# Substitutions in a nanobody designed against an excisionase-family protein

The target was an excisionase-family DNA binding domain-containing protein from Microbacterium.

Target sequence: MRTGDSLHKPNWASIQTVAEYLDVSDDTIRRMIARGDIPARRFGPRLIRIDMNLLEAAREPVVLTEDQA

Starting nanobody, numbered sequentially along the chain: DVQLVESGGGSVQAGGSLRLSCAASGKGVFILFMGWFRQAPGKEREGVAAGSRVSGRTYYADSVKGRFTVSLDNAENTVYLQMNSLKPEDTALYYCAAARVVDGDPLDEKEYNYWGQGTQVTVSS

Structure prediction before any mutation:
Amino acid sequence: MRTGDSLHKPNWASIQTVAEYLDVSDDTIRRMIARGDIPARRFGPRLIRIDMNLLEAAREPVVLTEDQA
Amino acid sequence: DVQLVESGGGSVQAGGSLRLSCAASGKGVFILFMGWFRQAPGKEREGVAAGSRVSGRTYYADSVKGRFTVSLDNAENTVYLQMNSLKPEDTALYYCAAARVVDGDPLDEKEYNYWGQGTQVTVSS
Repeated sequence: MRTGDSLHKPNWASIQTVAEYLDVSDDTIRRMIARGDIPARRFGPRLIRIDMNLLEAAREPVVLTEDQA
Repeated sequence: DVQLVESGGGSVQAGGSLRLSCAASGKGVFILFMGWFRQAPGKEREGVAAGSRVSGRTYYADSVKGRFTVSLDNAENTVYLQMNSLKPEDTALYYCAAARVVDGDPLDEKEYNYWGQGTQVTVSS
């Protein structure tokens, strides 16, 4: 049974998955990794993974506004 | 839409300090970069400082290195610009900006999707 503590358990994703999630090209993600703007871990020669939990920290809160009704 | 709310601008004598802040809120979108740009009268808008909200990596224009410090507080969705040793040539309208991603230069305004209305910083001799 899985514990509910997702902050201590990485959620590994490929560069392609991250690029699709953010709606950008794979090369954009690769360039950001190369600059150090996105942390990534190498598990093998072509196995680069990003912890999706770290990306969630950059999500802006939802703002509900009644003025736009 | 993402809203950026700036504060901290004002007038100061040369050699003084100011701290700008900018809080972001919006539709649950990812904002991986936040930064500061400035536009002096008669000049093009230029990048000042920026940082990644994911890694904490920061970038500075050469003209402000050692004097300005950008910092990010992800818990408050806020970016700060600490401006020390201010000079009259730092006088400008300062804009907070946010980007979903940065493909190229983190100090290039074309990378940024969302912009504040700007806050005036005036440095007198």

All structures and binding outcomes below were computed, and none was measured experimentally.

1. The first mutant combined F30M, S55Q, V101N and V102W. In the nanobody, F30 had packed against target Y21, L22, L55, E56 and R59, and V101 against target V24, T28 and M32. S55 had hydrogen-bonded to the target backbone at G36 and D37, and the V102 backbone to target R35. The mutant was predicted to bind far more weakly and was discarded. No reliable pose emerged, and no single substitution could be blamed.

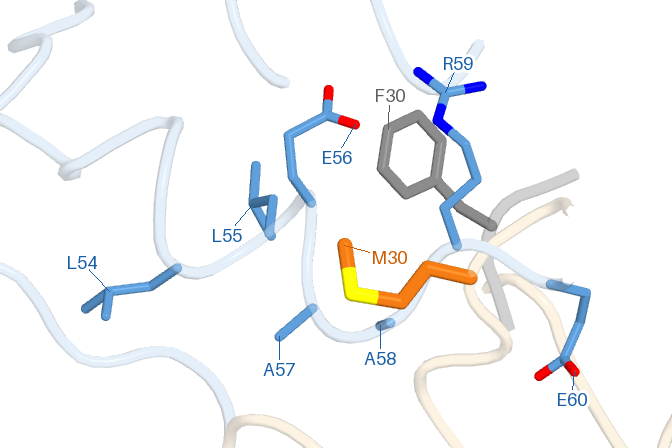
F30M overlaid on the earlier pose near target L55, E56 and R59, with the old side chain gray, the new one orange and target residues blue. Dashes in these pictures mark polar contacts in a single prediction; a bond that most other predictions lack is treated as absent in the text.

2. R53I replaced a CDR2 arginine that hydrogen-bonded to the backbone of target A58 and formed a salt bridge with E60. It ranked worse and was dropped. Isoleucine kept only the packing against A58, and neighboring CDR1 lost backbone bonds to target R59 and E60, suggesting that arginine's polar end helped secure this stretch.

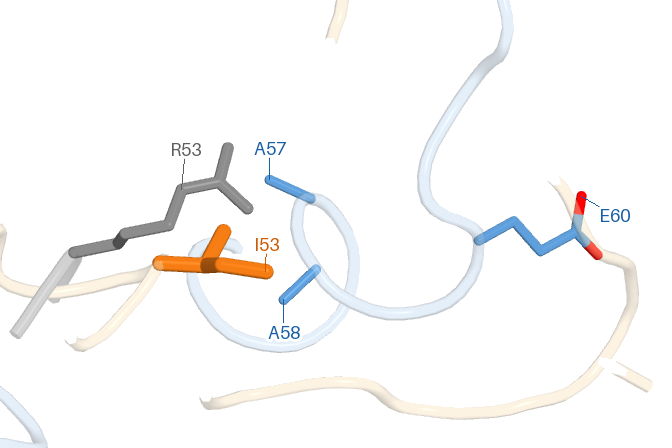
R53I beside target A57, A58 and E60.

3. L32R was paired with G104A. CDR1's L32 had rested against target M32, I38 and A58, while the backbone of CDR3's G104 bonded to target R35. The pair came out far behind in the prediction, with no dependable pose, and was rejected. A charge in leucine's hydrophobic surroundings was a plausible but untested cause.

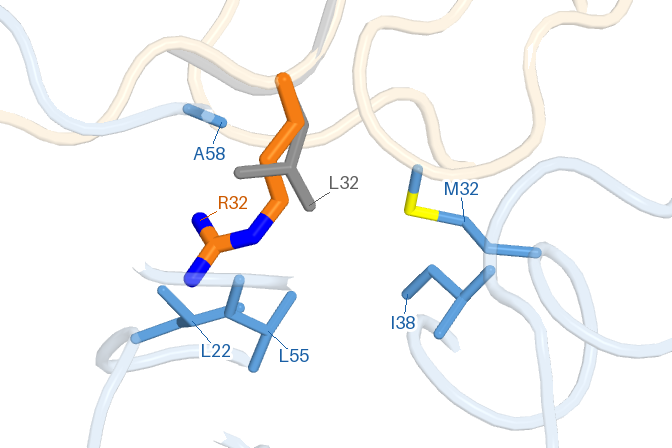
L32R overlaid on the earlier pose near target M32, I38 and A58.

4. V54I enlarged a CDR2 valine lying against target P39 and L54. Predicted binding was essentially unchanged, so valine stayed. Isoleucine touched target I38, P39 and L55, apparently trading one hydrophobic fit for another.

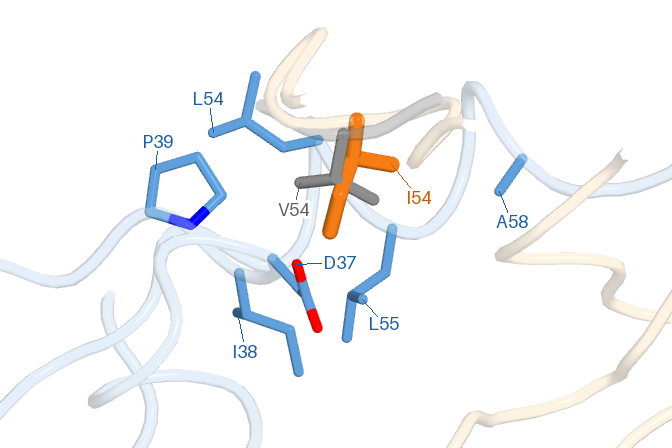
V54I among target I38, P39, L54 and L55.

5. G104N added a side chain to the glycine whose backbone bonded to target R35. This was predicted to strengthen binding, and the mutant became the best design so far. Asparagine only grazed target R31 and R35, so the contacts did not explain the gain.

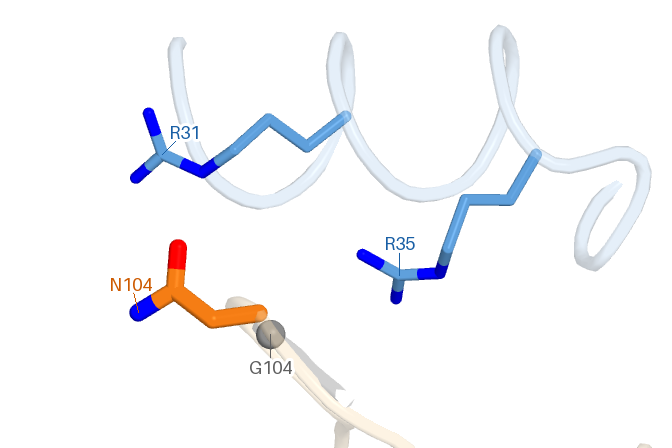
G104N near target R31 and R35.

6. F30I and F33Y altered two CDR1 phenylalanines, the first packed into the target patch around Y21, L22 and L55, the second against target M32 and D37. The mutant was expected to be a stronger binder, and both substitutions were carried forward. I30 kept its predecessor's contacts except target E56. Y33 retained its packing and added hydrogen bonds to target R35 and D37, while CDR1 gained backbone bonds to target E60. The tyrosine hydroxyl may have helped, although neither substitution was tested alone.

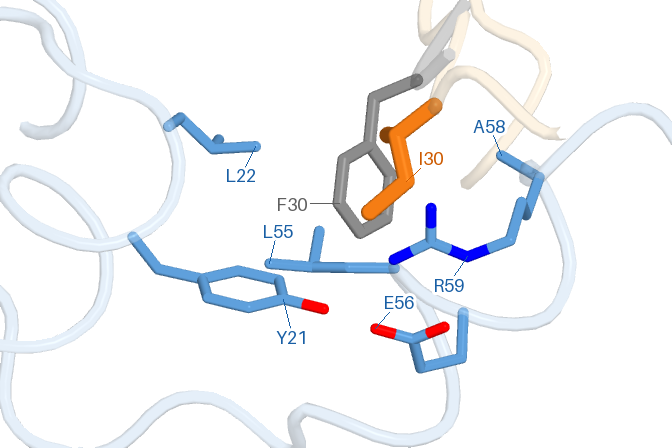
F30I against target Y21, L22, L55 and R59.

7. Y59H exchanged a CDR2 tyrosine that packed against and hydrogen-bonded to target D37. It ranked about level with the best design so far and was not adopted. Histidine preserved the bond and leaned on target R35, so either polar ring seemed adequate. Bonds from the CDR1 backbone to target E60 disappeared without evident net cost.

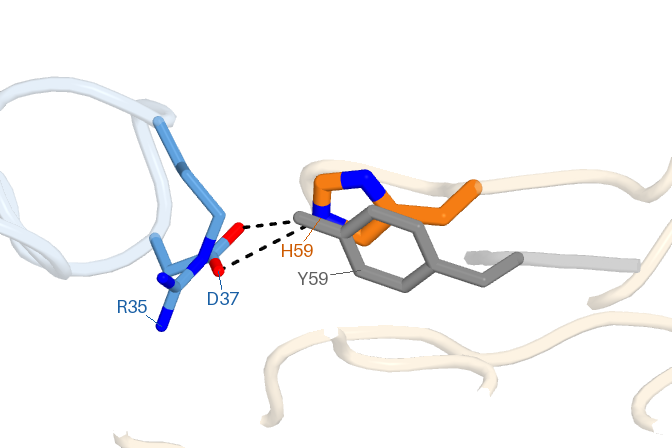
Y59H beside target R35 and D37.

8. S55K lengthened the CDR2 serine that bonded to the target backbone at G36 and D37. The mutant was predicted to bind more weakly, and serine was retained. Lysine merely packed against target P39, probably being too long to recreate those close bonds.

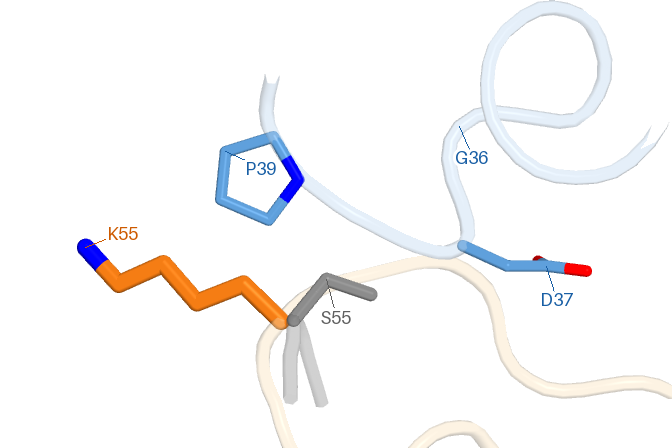
S55K near target G36, D37 and P39.

9. S52T, S55T, R57T and D103G came together. Nanobody S52, S55 and R57 had bonded to the backbone of the target's R35–D37 stretch, while D103 had a hydrogen bond to target T28 and a salt bridge with R31. The combination came out behind in the prediction and was set aside. T55 preserved serine's bonds and T57 bonded to target G36, but T52 lost its bond and G103 kept only backbone interactions. These losses may have contributed, though their effects could not be separated.

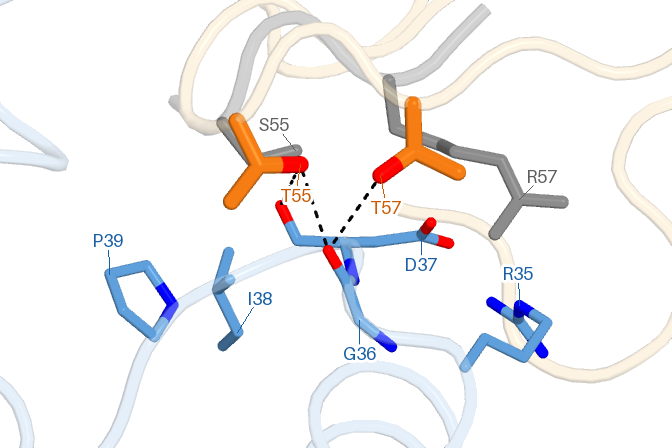
S55T and R57T along target R35, G36, D37 and P39.

10. S55F put an aromatic ring in place of the serine bonded to target G36 and D37. It was predicted to weaken binding greatly and was not kept. Like lysine, phenylalanine contacted only target P39. Bulk without a hydroxyl appeared poorly suited to this exposed backbone.

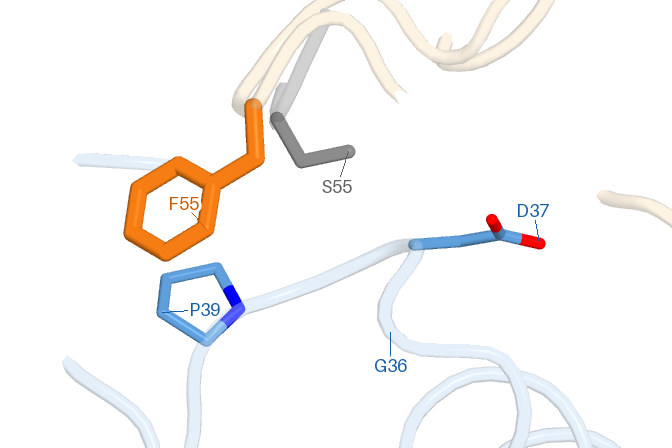
S55F near target G36, D37 and P39.

11. V54A shortened the valine packed against target P39 and L54. The prediction hardly moved, and valine remained. Alanine made only faint contact with target D37, I38 and P39, implying that packing here contributed little.

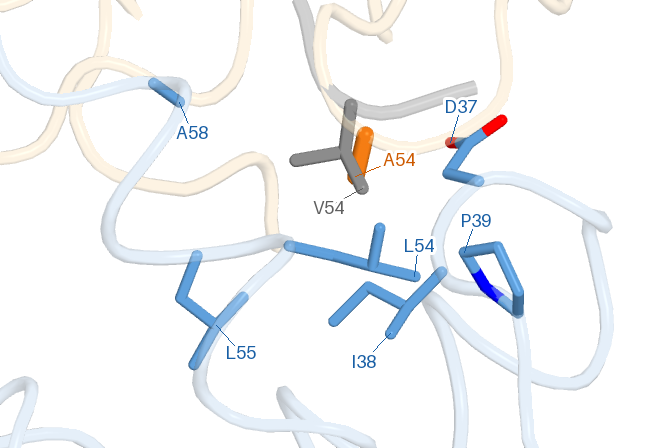
V54A facing target D37, I38 and P39.

12. I31V accompanied S55D. CDR1's I31 had formed a backbone-to-backbone bond with target A58, and S55 still bonded to target G36 and D37. Expected to be a much weaker binder, the mutant was discarded. It had no trustworthy pose. Aspartate might have been repelled by target D37 and nearby backbone carbonyls, but I31V could not be excluded as a cause.

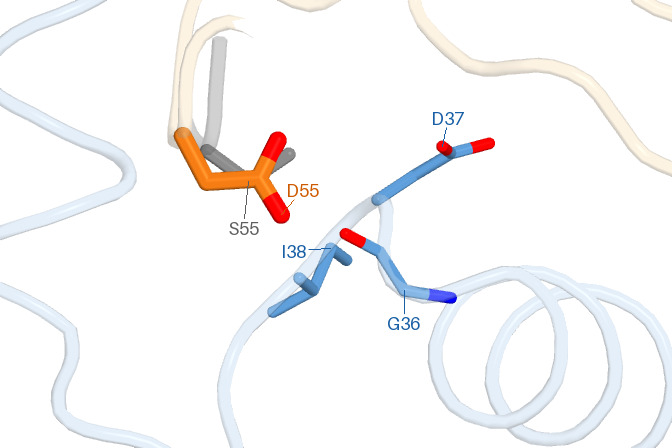
S55D overlaid on the earlier pose near target G36, D37 and I38.

13. V54I was tried again in the updated design, where valine still touched target P39 and L54. It again ranked about the same and was not adopted. Isoleucine added contact with target I38, further suggesting tolerance of size at this position.

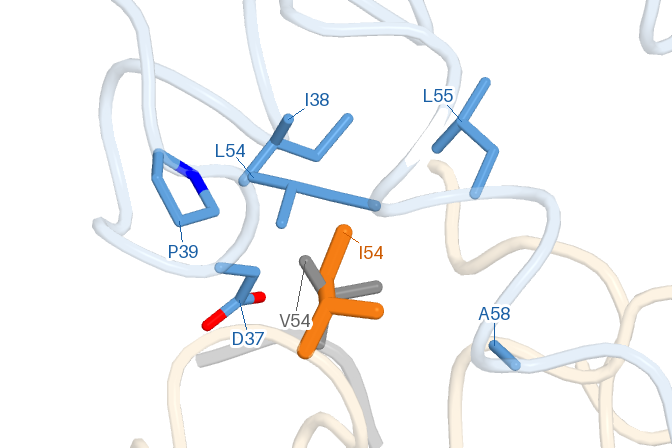
V54I beside target I38, P39 and L54.

14. V29Q changed a CDR1 residue that held target E60 through its backbone. No appreciable change in binding was predicted, so valine was kept. Glutamine maintained those bonds and added packing against E60; the main chain apparently mattered more than the side chain.

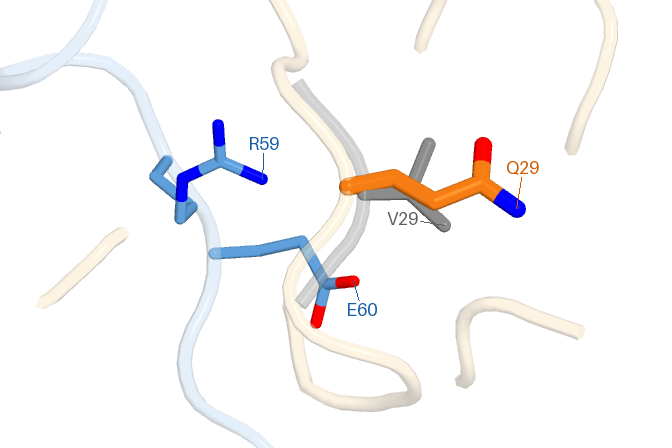
V29Q near target R59 and E60.

15. P106I replaced a CDR3 proline resting on target R35. The mutant drew level in the prediction and was not carried forward. Isoleucine packed against the same arginine, suggesting that proline's ring was dispensable.

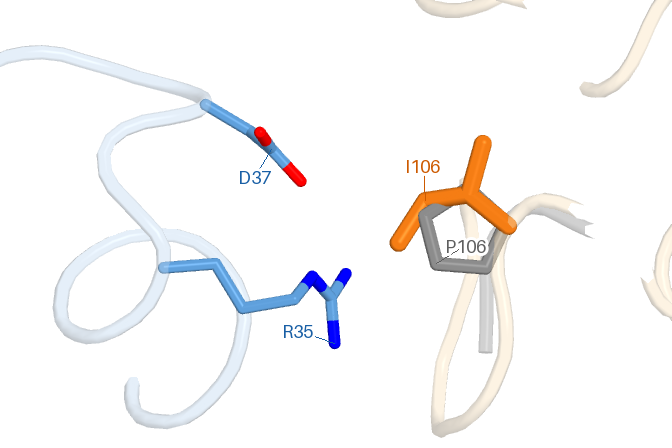
P106I near target R35 and D37.

16. I30K and L32M modified two CDR1 residues: I30 had packed against target Y21, L22, L55 and R59, and L32 against target M32 and L55. The mutant ranked worse and was dropped. The new methionine made broader contacts, while lysine hydrogen-bonded to target Y21 but left L22 and L55 and sat close to the positively charged R59. Repulsion and lost hydrophobic packing were plausible causes, although lysine was not tested alone.

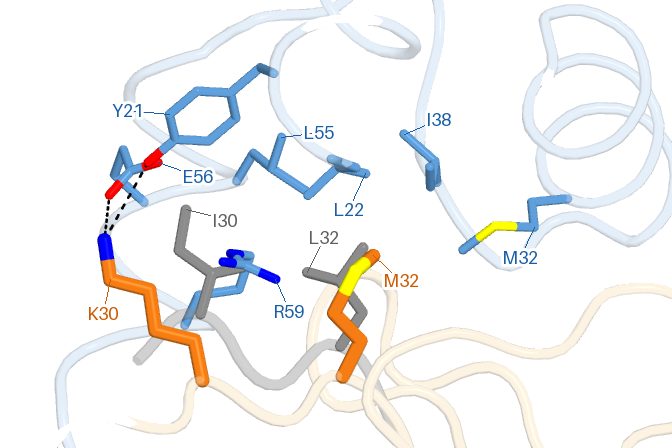
I30K and L32M among target Y21, L22, M32, L55 and R59.

17. V29I, V101I, D103Y and P106R were introduced together. The V29 backbone had bonded to target E60. In CDR3, V101 had touched target V24, T28 and M32, D103 had engaged target T28, R31 and R35, and P106 had rested on R35. This mutant was predicted to bind more tightly and became the best design so far. I29 kept the backbone bonds, I101 packed against target V24 and M32, and Y103 lay against T28, giving up the salt bridge with R31. R106 formed a salt bridge with target D37 and bonded to the R35 backbone, despite the nearby like charge. The gain could be assigned only to the group.

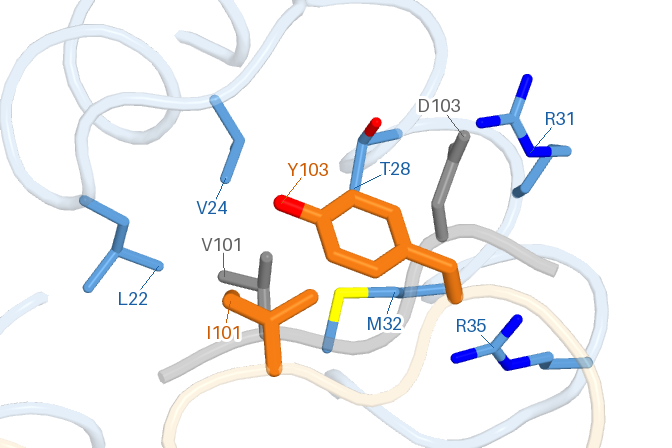
V101I and D103Y near target V24, T28, R31, M32 and R35.

18. R106N replaced the arginine engaging target R35 and D37. Predicted binding was similar, and arginine stayed. Asparagine scarcely reached either residue, while nanobody S55 and Y59 regained contacts with D37. The salt bridge therefore seemed unnecessary for the preceding gain.

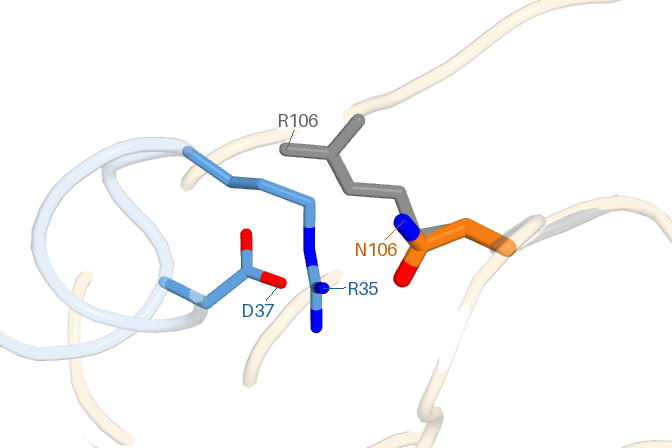
R106N near target R35 and D37.

The best design overall was mutant 17, carrying V29I, F30I, F33Y, V101I, D103Y, G104N and P106R. It ranked far better than the starting nanobody and had a confidently predicted interface.

Final sequence: DVQLVESGGGSVQAGGSLRLSCAASGKGIIILYMGWFRQAPGKEREGVAAGSRVSGRTYYADSVKGRFTVSLDNAENTVYLQMNSLKPEDTALYYCAAARIVYNDRLDEKEYNYWGQGTQVTVSS

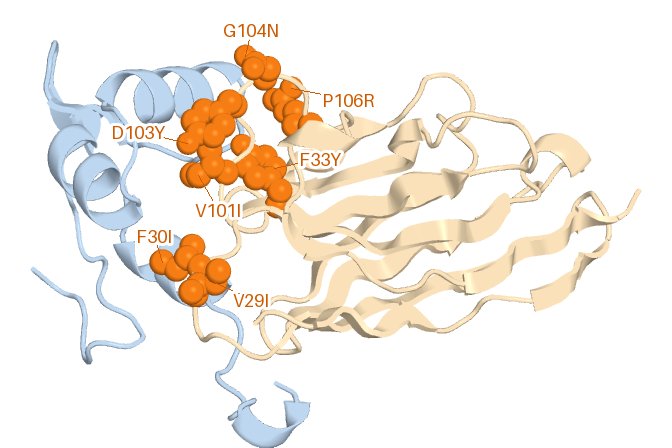
The final complex, with the target pale blue, the nanobody pale orange and side chains differing from the start as orange spheres.

Against this target, the predictions favored hydrophobic packing bordered by hydrogen bonds, many of them to the backbone. Nanobody position 30 suited a hydrophobic side chain against target Y21, L22 and L55, as did position 101 against target V24 and M32. The CDR1 backbone paired with target A58 through V63, with R53 preferred over isoleucine beside A58. The target's R35–D37 stretch was best met by small hydroxyl-bearing residues at 52 and 55 and polar rings at 33 and 59. Asparagine was favored over glycine at 104 for reasons that remained unclear, while positions 29, 54 and 106 tolerated the alternatives tried.

The clearest thing to avoid was a long or bulky side chain at 55. Positive charge at 30 or 32 and negative charge at 55 also appeared unfavorable in the predictions, though each was tested only alongside another substitution.